# A nanobody against ApaG, one trial at a time

The surface we are looking at belongs to the protein ApaG from Alteromonadaceae. It is a patch of beta strands with a run of small side chains, bordered by loops that mix hydrophobic, polar and charged residues. A nanobody covers this patch, and a script chooses its mutations. Every structure and binding outcome here is a computer prediction, not a measurement.

Here is the target: MDNVDVEVKIDIQVETGYLEQHSVEEEQQYAFYYSIRIENLSDMPLQILRRYWLITDGDGDTKEVEGEGVIGKQPRLGPNQHFEYTSSAVIPTEVGVMQGSYTLSDDQGQLYQAEIPAFRLAKPSALH

And here is the starting nanobody: EVQLVESGGGLVQAGGSLRLSCVASGISYRAFFLAWYRQPPGNERDWVATILGDSTDYADSVKGRFTVSRDNAKNTLYLQMNSLEPEDTATYYCWDNSRDIWGQGTLVTVSS

Here is the predicted structure of the unmutated complex.
Amino acid sequence: MDNVDVEVKIDIQVETGYLEQHSVEEEQQYAFYYSIRIENLSDMPLQILRRYWLITDGDGDTKEVEGEGVIGKQPRLGPNQHFEYTSSAVIPTEVGVMQGSYTLSDDQGQLYQAEIPAFRLAKPSALH
Amino acid sequence: EVQLVESGGGLVQAGGSLRLSCVASGISYRAFFLAWYRQPPGNERDWVATILGDSTDYADSVKGRFTVSRDNAKNTLYLQMNSLEPEDTATYYCWDNSRDIWGQGTLVTVSS
Repeated sequence: MDNVDVEVKIDIQVETGYLEQHSVEEEQQYAFYYSIRIENLSDMPLQILRRYWLITDGDGDTKEVEGEGVIGKQPRLGPNQHFEYTSSAVIPTEVGVMQGSYTLSDDQGQLYQAEIPAFRLAKPSALH
Repeated sequence: EVQLVESGGGLVQAGGSLRLSCVASGISYRAFFLAWYRQPPGNERDWVATILGDSTDYADSVKGRFTVSRDNAKNTLYLQMNSLEPEDTATYYCWDNSRDIWGQGTLVTVSS
């Protein structure tokens, strides 16, 4: 059967913050949290199977992270359901950018990709 | 470089207990998000427990039996495993989520 009318629609919202108490600035370890809200706007259930991240630091150096699930879980989202989670990254500069994707599966095992738009990691500016 | 080293694995009878440790070594280190995973023989690596800031979370299969904790002064993550079952047999790994680094693993074998 041709599924040309099936659309995968995922809303992704990201909030970030600097973790001063978990940073070791003298060793160039800048820690950030990122909290993600993923909402399934599609007409069918979708399960989050895998994640992929590209992390670019302030010097332009990149690191890739990939693995099964998000925070150890593979949530299954029905239409209009959402999942929220918090994760973290340590980078060697005060600023960086994260971007990536989730791999999703429908109940028939068909795979889809949901892009995660680039977002910044930034230590709050000091007044100057 | 930060390295994670697990210890405390071994052979234990069903119903027994073990305490695993994961020690971070190297330069100064302040962990925010640490987790335990396990890989049963011939199977994929499965999530066991997470400590994120002051919050903990557990896989359903271990809730009530396992407790994750940490000692920040010693850069050590712990997994207290009680009421062990043969299905808990696996190599246990610690993971620092923020740095995406894994330890080498420690083998736990639970005999019936």

We number sequentially along each chain, without an antibody scheme. The binder's CDR1 lies along the target loop from L19 to Q29, and its CDR3 meets the target strand from S87 to V90. Each trial starts from the best design so far, the parent sequence, and is compared with it.

## Trial 1: R30Y

We begin in CDR1, where R30 rests against target H22 and V24 and hydrogen bonds to the backbone of target S23. Tyrosine is predicted to impair binding severely. No reliable pose emerges; perhaps a rigid ring fits this loop less well than a flexible, positive side chain.

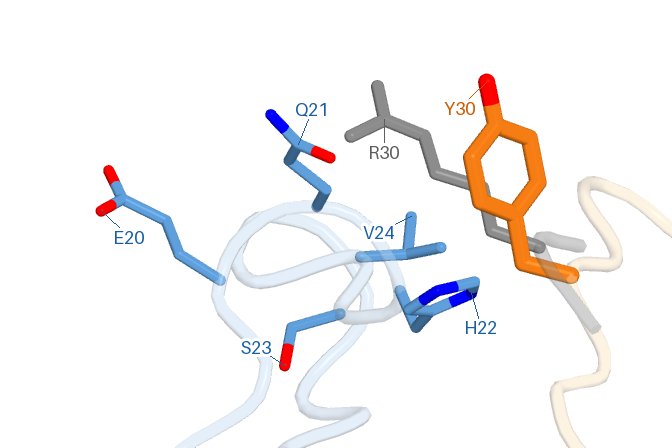
R30Y beside target E20 to V24, with the old side chain gray, the new one orange and the target's residues blue. In every panel, a dashed line is a polar contact in that particular model; the text goes by what most predictions agree on, which may be fewer bonds.

## Trial 2: A31D

Next door, A31 only grazes target H22. With aspartate, the nanobody is a far poorer predicted binder and cannot be placed with confidence. So faint a contact explains little, though the position may not accommodate a charge.

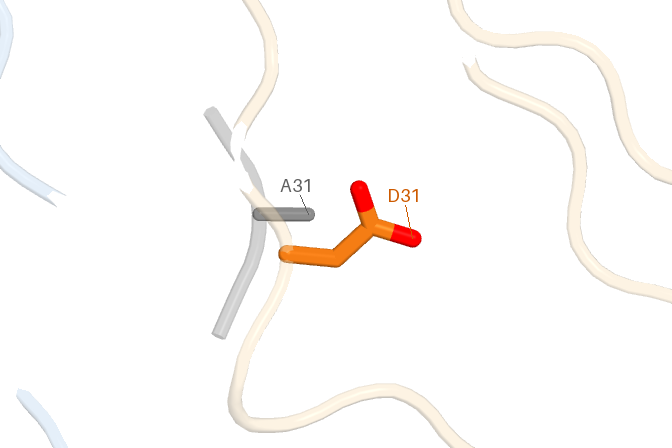
A31D, with no target residue close enough to be drawn.

## Trial 3: R30K

Back to R30 and its contacts with target H22, S23 and V24. Lysine is predicted to improve binding, and it enters the parent sequence. It keeps the packing and loses the hydrogen bond, so that bond seems dispensable, but the contacts do not explain the gain.

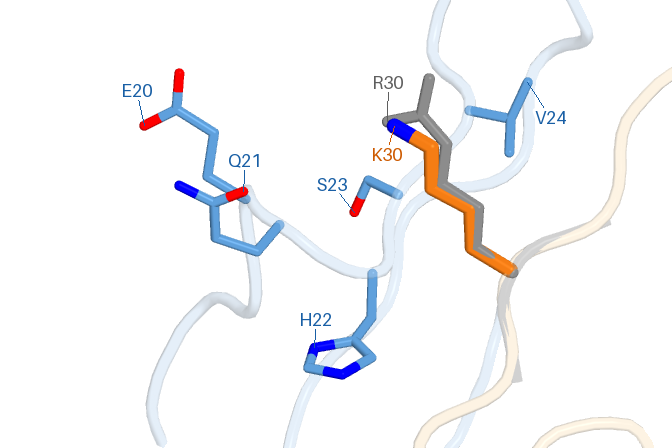
R30K beside target E20 to V24.

## Trial 4: F32G

The ring of F32 in CDR1 touches target L19, H22 and S88. Glycine is computed to be strongly unfavorable, leaving no dependable pose. The ring probably ties the target's loop and strand into one binding surface, and glycine may also loosen CDR1.

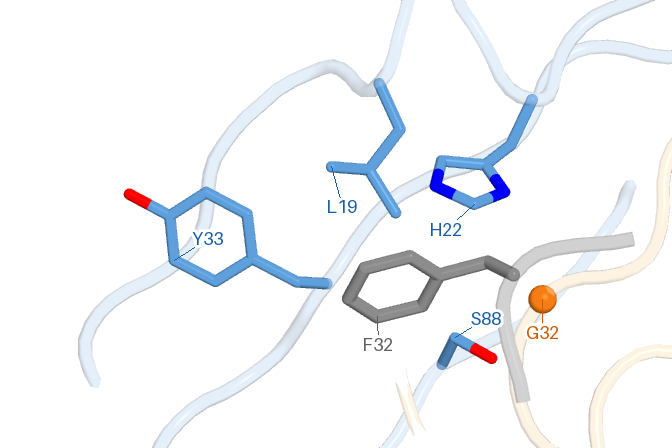
F32G among target L19, H22, Y33 and S88.

## Trial 5: Y29V

Y29, also in CDR1, brushes target V24. Valine is predicted to diminish binding greatly, and the binder's placement becomes uncertain. That is more than the contact would suggest, so tyrosine may help shape its own loop.

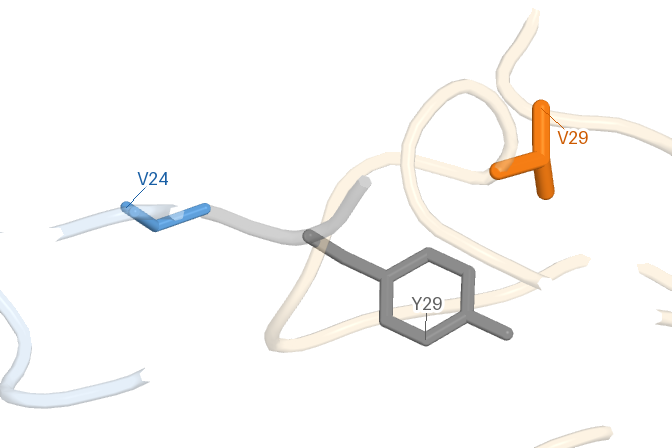
Y29V near target V24, with the variant laid onto the earlier design's pose.

## Trial 6: S28R+K30R+L52M

In CDR1, the backbone of S28 hydrogen bonds to target Q29, and K30 lies against target H22 and V24. In CDR2, L52 touches target T86. The combination is predicted to bind more tightly, and all three mutations are carried forward.

Those contacts persist, while R28 adds packing against target V24 and a salt bridge to target E26. A positive charge beside this acidic loop is a plausible reason, although we cannot separate the three contributions.

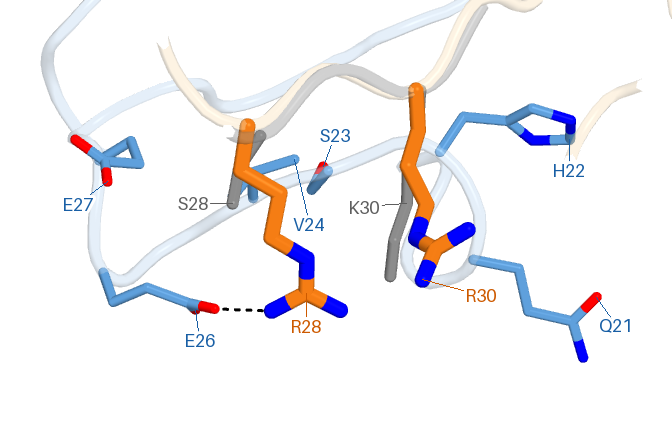
K30R and S28R beside target Q21 to V24, E26 and E27.

## Trial 7: F33Y

F33 in CDR1 sits against target I71 and S87. Tyrosine leaves predicted binding essentially unchanged, so the parent sequence keeps phenylalanine. Both rings touch the same residues, which suggests that the hydroxyl is tolerated but adds little.

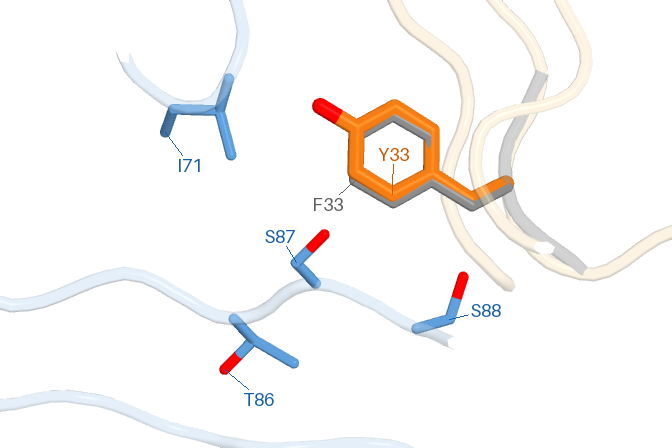
F33Y near target I71 and T86 to S88.

## Trial 8: N97L

Now to CDR3, where N97 hydrogen bonds to target S87 and S88, including the latter's backbone. Leucine is predicted to impair binding sharply, with no convincing pose. Its side chain is similar in size but makes no hydrogen bonds, likely leaving those polar groups without a partner.

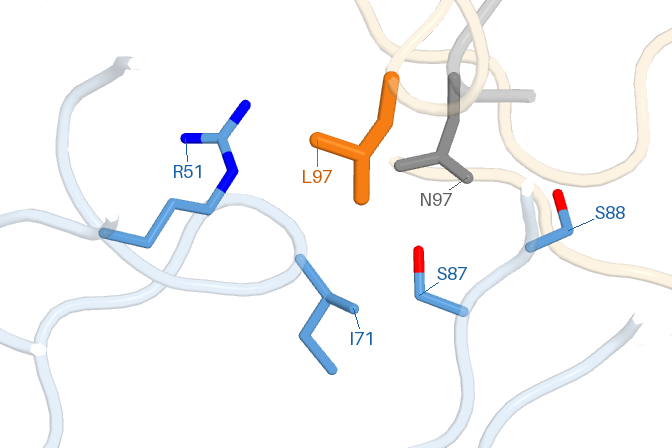
N97L among target R51, I71, S87 and S88.

## Trial 9: Y29L+A31V+S98R

Y29 lightly touches target V24 and Q29, and A31 skims target H22. S98 in CDR3 nestles against target S88, A89 and V90, hydrogen bonding to the first and pairing backbones with the last. This variant is a much poorer predicted binder and has no trustworthy pose. Arginine may crowd the strand, but either CDR1 mutation could also be responsible.

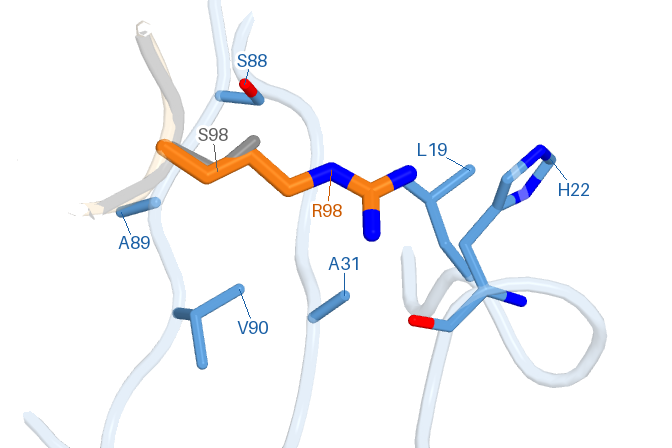
S98R near target L19, H22 and S88 to V90, with the variant laid onto the earlier design's pose.

## Trial 10: Y29L

Here Y29, at the fringe of target V24 and Q29, changes alone. Leucine is predicted to bind far more weakly, so this mutation could by itself account for the previous loss.

It makes no lasting target contact. Binder R28 loses its hold on target V24 and Q29, while the backbones of binder R30 and A31 gain bonds to target H22. The loop appears to settle differently without tyrosine.

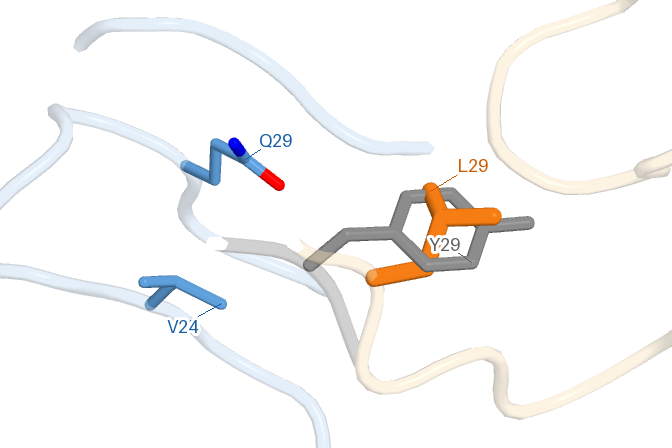
Y29L near target V24 and Q29.

## Trial 11: R28T+Y29N+D100Q

R28 engages target V24, E26 and Q29, Y29 grazes target V24 and Q29, and D100 in CDR3 leans on target V65. Together, the mutations are computed to be highly unfavorable.

Q100 keeps its packing, but neither T28 nor N29 holds a steady contact. Binder I27 also leaves target E27, and binder N97 loses its bonds to target S88. A disturbance in CDR1 may be spreading, though no single mutation can be blamed.

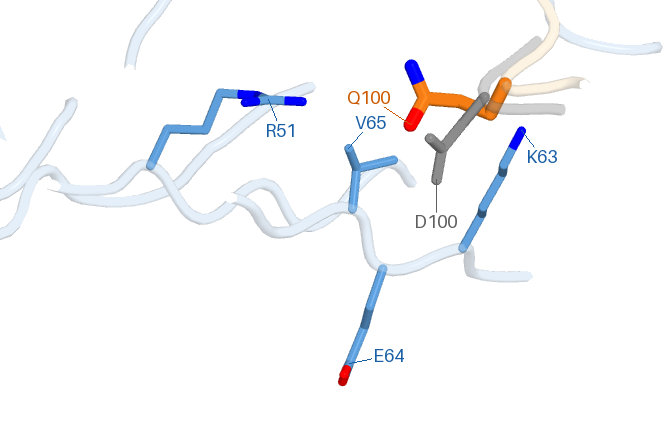
D100Q near target R51 and K63 to V65.

## Trial 12: I27V+F32K+F33I

In CDR1, I27 touches target E27, F32 spans target L19, H22 and S88, and F33 covers target I71 and S87. The set is predicted to diminish binding greatly.

V27 now just reaches target Q29, K32 retains only target L19, and I33 only target S87. Binder S98 also loses its hydrogen bond to target S88. Thinner packing across the three positions is the likely cost.

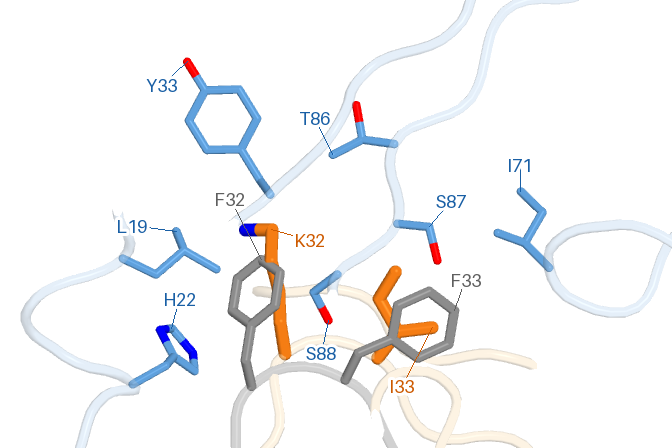
F32K and F33I among target L19, H22, Y33, I71 and T86 to S88.

## Trial 13: Y29F+N97D+R99F

Y29 brushes target V24 and Q29, and N97 bonds to target S87 and S88. R99 in CDR3 hydrogen bonds to target Q29 and lies against target V90. The result is a far poorer predicted binder with no reliable pose. Each mutation removes a hydrogen bond donor, but we cannot tell which loss matters.

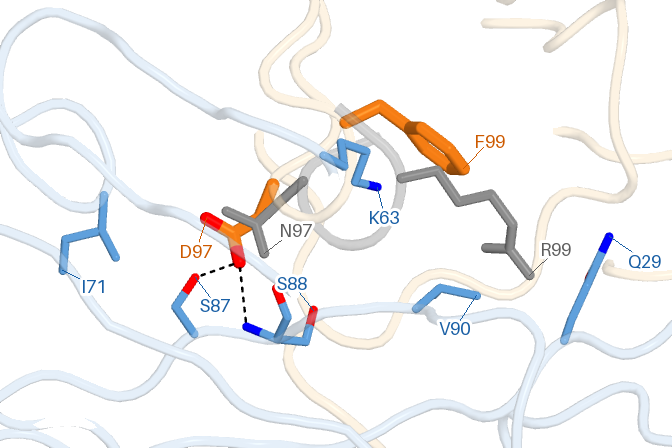
N97D and R99F among target Q29, K63, I71, S87, S88 and V90.

## Trial 14: S98G

S98 lies along target S88 to V90, with a hydrogen bond at each end. Glycine is predicted to boost binding and joins the parent sequence.

G98 keeps the backbone pairing with target V90 and now uses its backbone to bond to target S88. Having no side chain may let CDR3 fit the strand more comfortably.

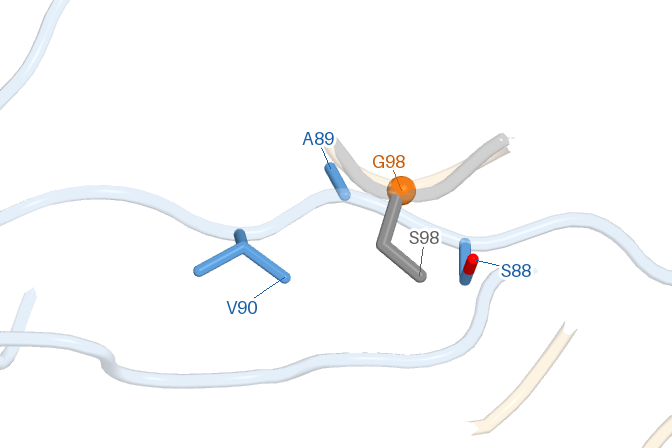
S98G against target S88, A89 and V90.

## Trial 15: R28S+N97D+G98S

R28 contacts target V24, E26 and Q29, N97 bonds to target S87 and S88, and G98 to target S88 and V90. This variant is predicted to bind much more weakly.

D97 keeps the hydrogen bonds, and S98 regains its earlier contacts. S28 still bonds to target Q29 and touches target E27, which binder I27 releases, but the salt bridge is gone. Undoing two adopted mutations probably contributes, so aspartate's own effect remains unknown.

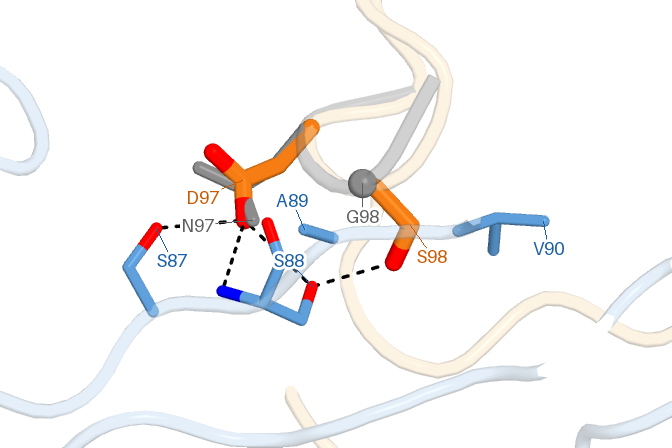
G98S and N97D along target S87 to V90.

## Trial 16: R99L

R99 rests on target V90, bonds to target Q29 and, through its backbone, bonds to target K63. Leucine is predicted to impair binding.

Only the packing survives. Binder R28 also loses its bond to target Q29, while binder R30 and A31 gain backbone bonds to target H22. Arginine's polar tip may help hold target Q29 where both CDRs can reach it.

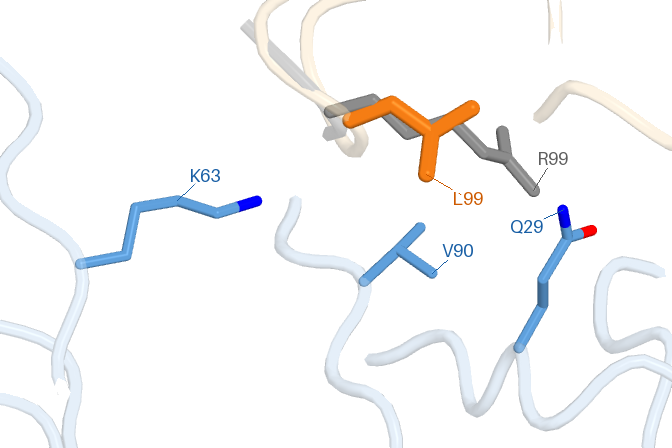
R99L near target Q29, K63 and V90.

## Trial 17: Y29R

We return to Y29 and its glancing contacts with target V24 and Q29. Arginine is computed to be unfavorable.

R29 bonds to the backbone of target E20 and packs against target V24, and its neighbors gain contacts with target E27 and H22. Yet binder I27 loses target E27, R28 its bond to target Q29, and R30 its bond to target S23. The new contacts apparently do not repay the rearrangement.

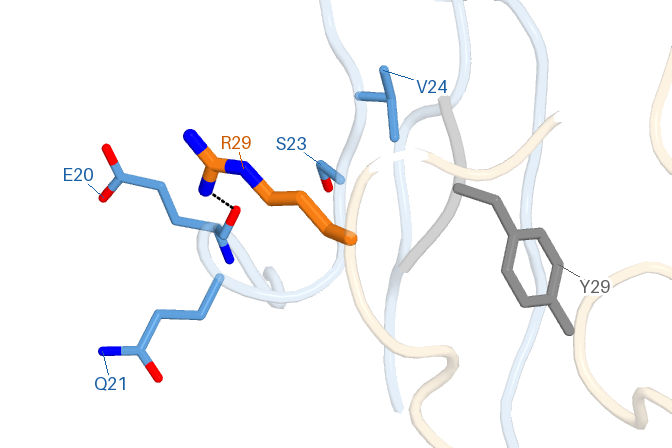
Y29R near target E20, Q21, S23 and V24, with the old binder laid onto the new pose.

## Trial 18: I27P+G98S+R99Y

I27 rests on target E27, G98 bonds to target S88 and V90, and R99 contacts target Q29, K63 and V90. The combination is predicted to diminish binding sharply.

P27 scarcely reaches target E27. S98 still bonds to the strand, and Y99 keeps target Q29 and V90 but loses target K63. Giving up glycine probably costs something, and proline may constrain CDR1, but the effects are entangled.

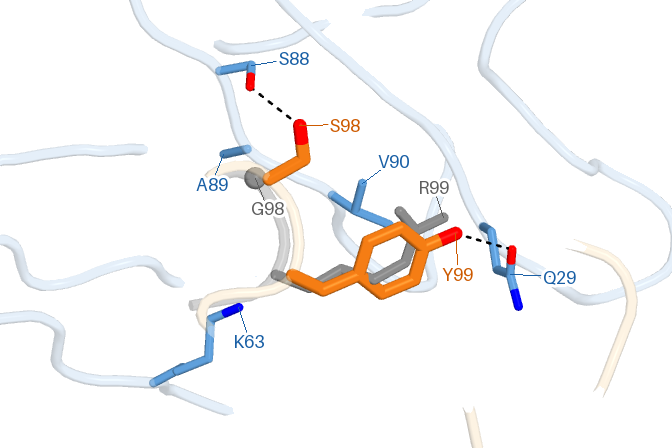
G98S and R99Y near target Q29, K63 and S88 to V90.

## What this target wants from a binder

The best design comes from trial 14 and is a far better predicted binder than the start, with a confidently modelled interface. It carries S28R+L52M+S98G, position 30 having returned to arginine.

Here is its sequence: EVQLVESGGGLVQAGGSLRLSCVASGIRYRAFFLAWYRQPPGNERDWVATIMGDSTDYADSVKGRFTVSRDNAKNTLYLQMNSLEPEDTATYYCWDNGRDIWGQGTLVTVSS

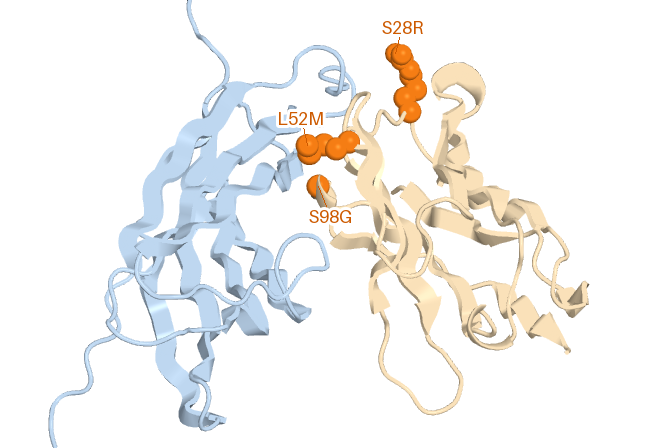
The final complex, with the target pale blue, the binder pale orange and the side chains that differ from the start as orange spheres.

In CDR1, the predictions favor arginine or lysine at 30, phenylalanine at 32, and phenylalanine or tyrosine at 33. They also favor R28 beside target E26 and, in CDR2, M52 against target T86, though these arrive together. Y29 is worth keeping despite its faint contacts, since every single replacement tried lowers predicted binding.

In CDR3, they favor asparagine at 97 for the target's serines, glycine at 98 for backbone pairing, and arginine at 99 for both packing and hydrogen bonding. Elsewhere, binder W47 lies against target G72 and K73, binder D57 forms a salt bridge with that lysine, and binder E44 sits near the like charge of target E68, but no trial tests these.

The predictions argue against a ring at binder position 30, aspartate at 31, stripping CDR1 of its aromatic residues, and putting purely hydrophobic side chains where CDR3 makes its hydrogen bonds.